The target is a TfoX N-terminal domain-containing protein from Actinomycetota: MAYDLDLAERVRELVGGADERRMFGGLAFLVNGHMAVCVSGQGGLMVRVPAEETGALIGREHVEPMVMSGREVRGWIRVSTAGVSDTRRLRSWVDRGIAYARSLHPK

The starting design is a helical minibinder of 89 residues: SRRRRIRREFRRIVERAVEDFDELEPDEEEALAHREFRNLLREVYRDVQEDPDAVDIAEDFLERLSENIDDRPAARIFRRASRRARRLL

The binder lays helices 2 and 3 across the target's strands and loops. The middle of the site is hydrophobic, formed by target M23, F24, L30, M35, M66 and M68, and the rim is basic, with R21, R48, R71, R74 and K107. All structures and outcomes here are computed, so statements about binding describe a predicted interface that no experiment has tested. Each candidate is compared with the parent sequence, meaning the best design up to that point.

## Candidate 1: E59K

Binder E59, on helix 3, forms a salt bridge with target K107. Replacing it with lysine is predicted to be damaging, and the parent sequence stays. The candidate cannot be placed reliably on the target, so its contacts are unknown, but the charge reversal probably turns an attraction into a repulsion.

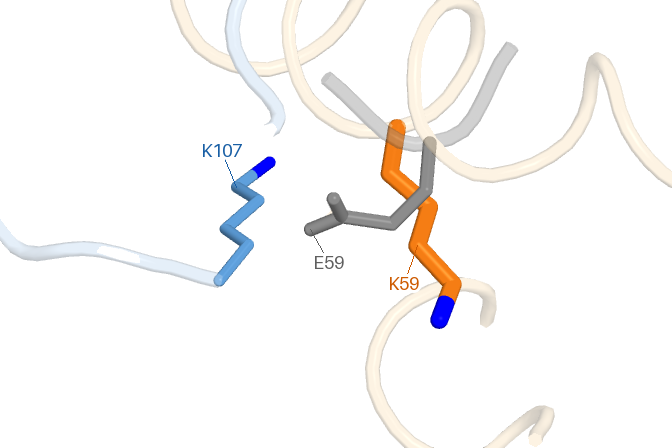
E59K beside target K107, with the old side chain in gray, the new one in orange and the target residue in blue. The close-ups each come from a single predicted structure, whose polar contacts are dashed; some don't hold up in repeat predictions, and the text doesn't count them.

## Candidate 2: F37Y

F37Y adds a hydroxyl to a helix 2 ring that only grazes target S69. This candidate is expected to be a stronger binder and becomes the parent sequence. Y37 rests against target M68, while binder D56 and E59 pack more closely with target R21 and K107, respectively. No hydrogen bond appears for the hydroxyl, so the benefit may come from better seating.

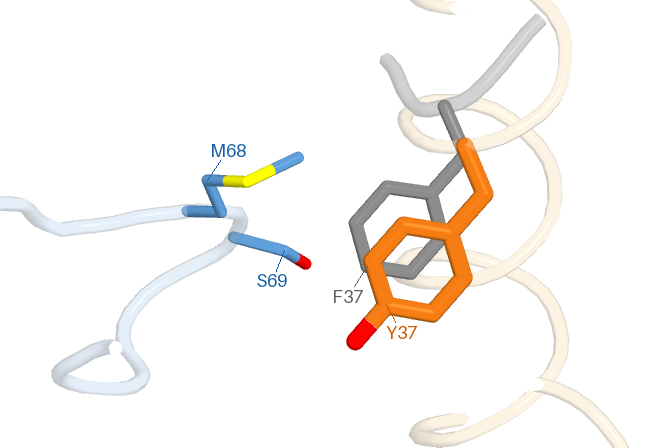
F37Y with target M68 and S69.

## Candidate 3: L32N and A33T

L32N and A33T put polar side chains at two helix 2 positions that lightly brush target S69. The pair is predicted to be neutral and is not kept. N32 makes no lasting contact, whereas T33 packs against target R71 and hydrogen bonds to it. Binder Y37 loses its contact with target M68, so gains and losses may cancel, although the two replacements cannot be judged separately.

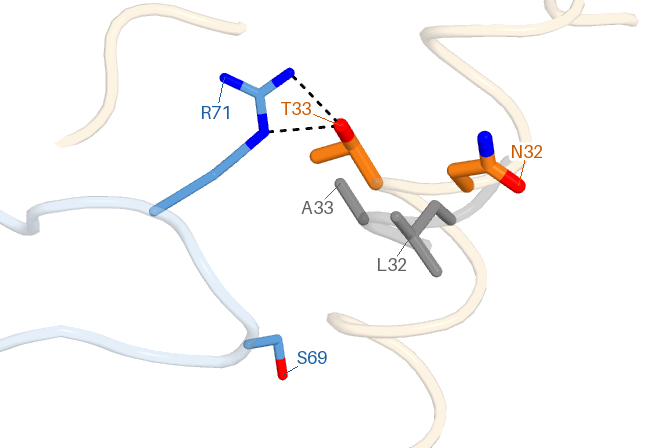
A33T and L32N with target S69 and R71.

## Candidate 4: E36R

Binder E36, on helix 2, lies against target S69, and E36R reverses its charge. The replacement is predicted to be tolerated, with no gain, so the parent sequence stands. R36 sits against S69 much as the glutamate does. Neither forms a salt bridge, which suggests that the sign of the charge matters little here.

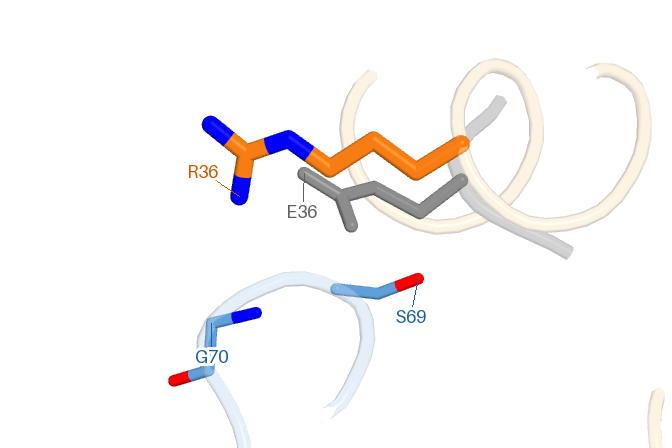
E36R with target S69 and G70.

## Candidate 5: E36Q

E36Q gives the same glutamate, still resting on target S69, an amide in place of its carboxylate. Predicted binding is stronger, and Q36 is carried forward. It hydrogen bonds to the backbone of target G70 and to R71, and also packs along R71. Binder Y37 shifts from target M68 to R71 as well. An amide can both donate and accept hydrogen bonds, which probably lets it engage this loop in a way that neither glutamate nor arginine does.

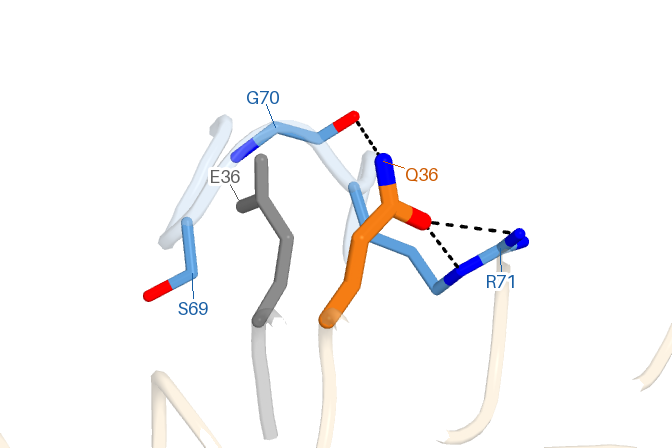
E36Q with target S69, G70 and R71.

## Candidate 6: N39S and D60E

N39S shortens a helix 2 residue that scarcely reaches target S69. D60E lengthens a helix 3 residue that hydrogen bonds to target H34 and the M35 backbone and forms salt bridges with R48 and K107. Together they are predicted to be strongly deleterious, and both are dropped.

S39 has no stable partner, and E60 keeps the aspartate's hydrogen bonds and salt bridges. Further away, binder Q36 loses its hydrogen bonds to target G70 and R71. The longer acid might hold its partners by displacing the binder, but a contribution from N39S cannot be excluded.

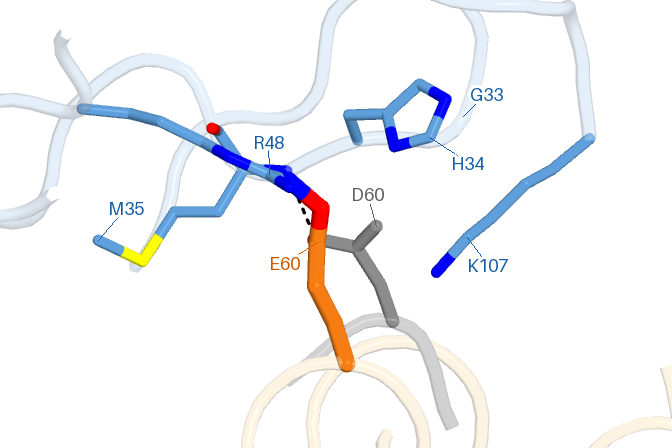
D60E with target G33, H34, M35, R48 and K107.

## Candidate 7: A58V

A58V enlarges a helix 3 alanine in marginal contact with target M23. The candidate is expected to be a much weaker binder, so alanine stays. No dependable model of the complex emerges. Valine is β-branched and less comfortable in a helix, and it may crowd either the interface or the binder's own fold.

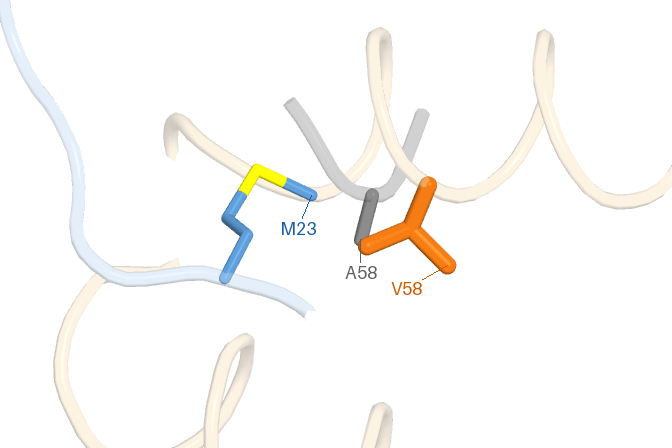
A58V with target M23.

## Candidate 8: I57A

Binder I57, on helix 3, packs against target R21, M23, L30 and M35. Trimming it to alanine is predicted to be highly advantageous, and A57 joins the parent sequence. The alanine still reaches all those residues, and binder F61 now meets target M35. The likely explanation is that isoleucine is too bulky for this patch, while a methyl group lets the helix settle against the strands.

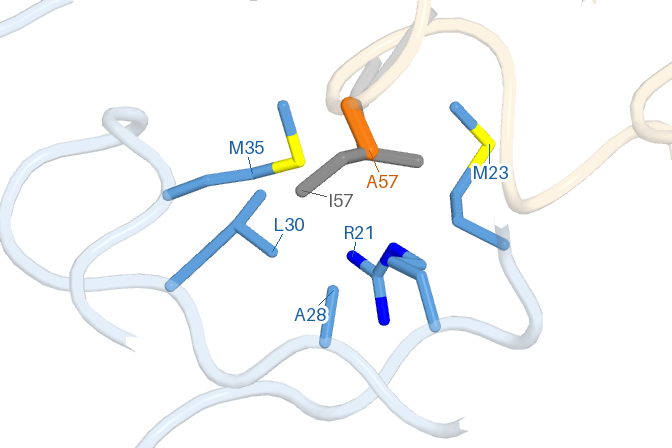
I57A with target R21, M23, A28, L30 and M35.

## Candidate 9: D56W

D56W puts a large aromatic ring in place of a helix 3 aspartate that leans on target R21 and forms a salt bridge with it. Predicted binding is much weaker, and the parent sequence is unchanged. W56 merely skims target R21 and L30, and binder A57 loses contact with L30. The tryptophan seems to give up the charge pair without finding useful packing in return.

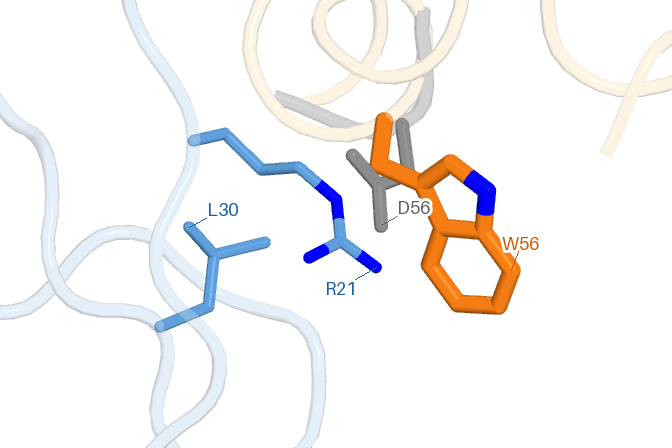
D56W with target R21 and L30.

## Candidate 10: D56P and D60K

D56P replaces the binder aspartate paired with target R21, and D60K replaces the one held by target H34, M35, R48 and K107. The combination is predicted to be severely damaging and is set aside. Its placement is too uncertain for contacts to be read. Proline could disturb helix 3, and lysine brings positive charge to an already basic spot, so either or both may be responsible.

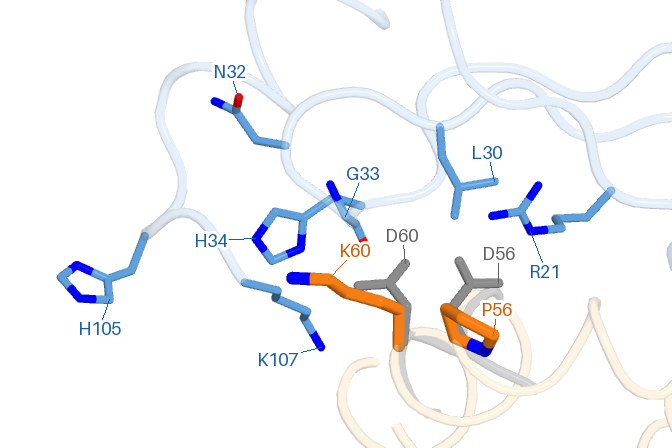
D60K and D56P laid onto the pose of the parent sequence, with target residues including R21, L30, H34 and K107.

## Candidate 11: A57P

A57P introduces proline where the binder's alanine meets target R21, M23, L30 and M35. This is predicted to be highly deleterious, and A57 remains. P57 keeps these partners except L30, but target R21 loses its salt bridge to binder D56 and its hydrogen bond to the D53 backbone. Compactness alone appears insufficient: proline lacks a backbone NH and probably distorts this stretch of helix.

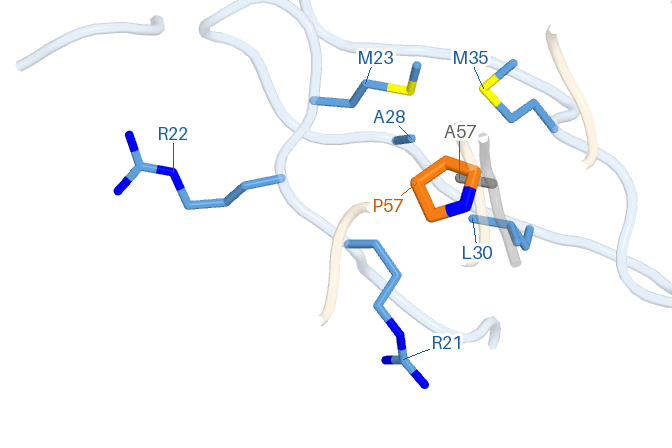
A57P with target R21, R22, M23, A28, L30 and M35.

## Candidate 12: L65E

Binder L65, on helix 3, makes only glancing contact with target V73. With L65E, predicted binding is far weaker, so leucine is retained. E65 forms a salt bridge with target R71, but the binder sits in a different pose. A charge at this hydrophobic position may upset the original arrangement by more than the new bridge can repay.

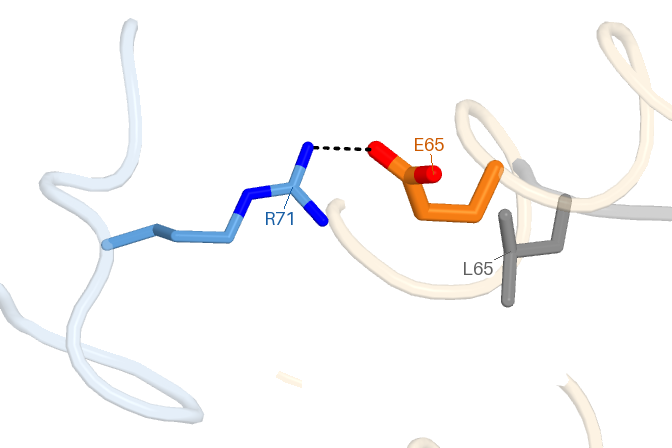
L65E with target R71, the old binder laid onto the new pose.

## Candidate 13: D47E

D47E adds a methylene to a helix 2 aspartate that touches target M23 and hydrogen bonds to the F24 backbone. The candidate is expected to be a weaker binder and is not adopted. E47 keeps both interactions and adds packing against F24, yet binder Q36 loses its hydrogen bond to target G70. The local contacts do not explain the result, although the extra length may nudge helix 2.

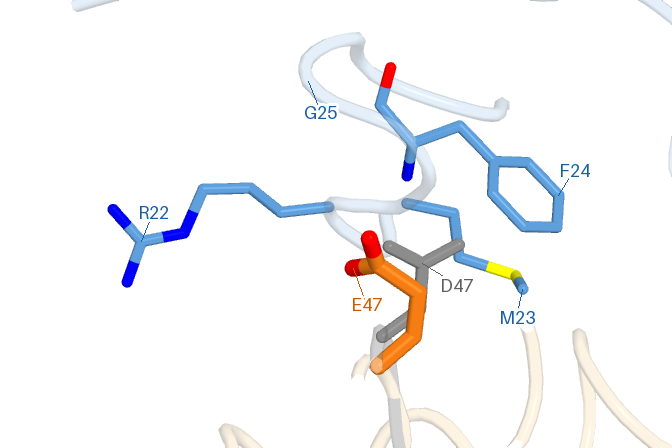
D47E with target R22, M23, F24 and G25.

## Candidate 14: L40I and R64Q

L40I reshapes a helix 2 side chain lying on target M68. R64Q removes a positive charge from helix 3, where the arginine presses against the similarly charged target R48. The pair is predicted to be beneficial, and both enter the parent sequence.

I40 contacts target R71 as well as M68. Q64 stays against target R48 and hydrogen bonds to the R74 backbone, while binder F61 picks up target M66. Relief of repulsion, the new hydrogen bond and broader packing are all plausible contributors, and neither replacement can be credited alone.

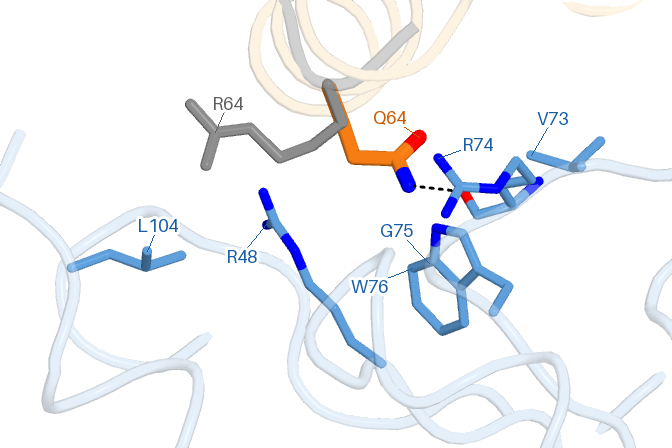
R64Q with target R48, V73, R74, G75, W76 and L104.

## Candidate 15: N68K

In the parent sequence, binder N68 on helix 3 rests against target A51. N68K is predicted to be very damaging, and asparagine stays. K68 hydrogen bonds to the backbone of target R74, but binder Q36 loses its hold on target G70 and R71. Accommodating a long, positive side chain near this basic loop may pull helix 2 out of position.

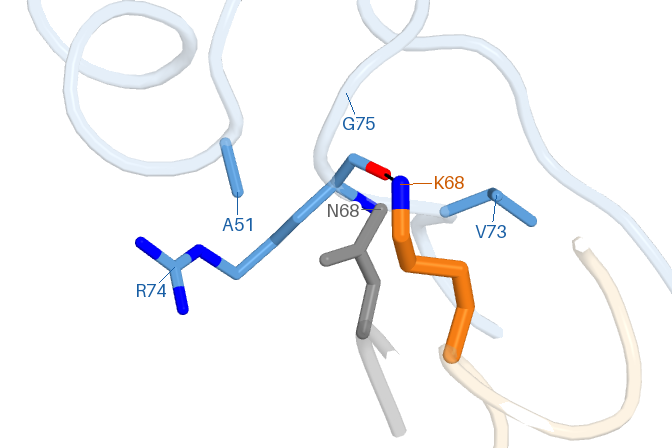
N68K with target A51, V73, R74 and G75.

## Candidate 16: L65Y

L65Y puts an aromatic ring in place of the binder leucine that just reaches target V73. The replacement is predicted to be neutral, leaving the parent sequence as it is. Y65 packs against V73, but binder A57 and F61 lose contact with target L30 and M35, respectively. Tyrosine probably preserves the hydrophobic character that glutamate lacks, with its extra packing offset at the centre of the site.

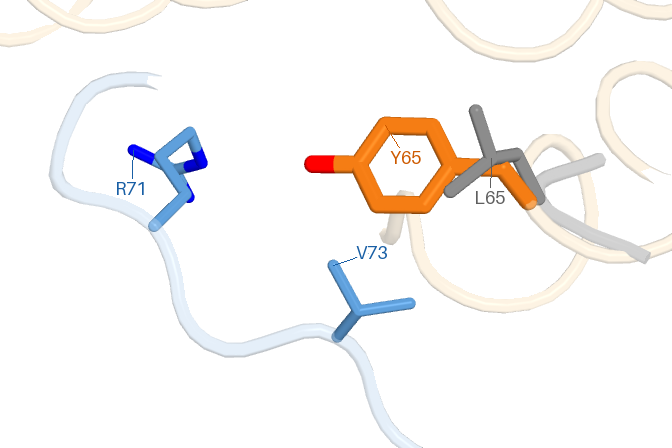
L65Y with target R71 and V73.

## The best design and what the target favors

The best design carries E36Q, F37Y, L40I, I57A and R64Q, and is expected to be a much stronger binder than the start, with a confidently modelled interface. Its sequence is: SRRRRIRREFRRIVERAVEDFDELEPDEEEALAHRQYRNILREVYRDVQEDPDAVDAAEDFLEQLSENIDDRPAARIFRRASRRARRLL

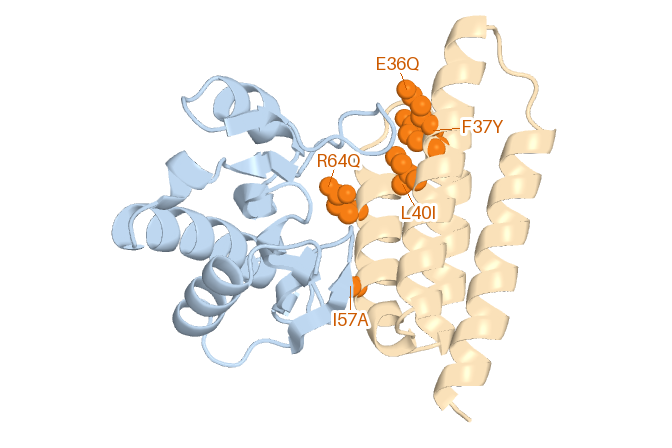
The whole final complex, with the target in pale blue, the binder in pale orange and side chains that differ from the start as orange spheres.

The predictions favor a closely fitted hydrophobic centre. Binder position 57 does best with a small, helix-forming residue against target M23, L30 and M35, and alanine is preferred to valine at 58. Binder F61, never varied, spreads across target F24, M35, M66, M68 and V73. On helix 2, an amide at 36, tyrosine at 37 and an aliphatic residue at 40 engage the target loop from M68 to R71. Position 65 accepts leucine or tyrosine.

Toward the basic rim, the predictions favor acids and neutral amides: binder D56 against target R21, E59 against K107, D60 among H34, R48 and K107, and Q64 beside R48. The shorter acid is preferred at binder position 47, next to the target F24 backbone, and possibly at 60, although the evidence at 40, 60 and 64 comes only from paired replacements. The predictions argue against lysine at 59 or 68, tryptophan at 56, bulk or proline at 57, and glutamate at 65, and they show that a new local contact may count for little when it disturbs the rest of the interface.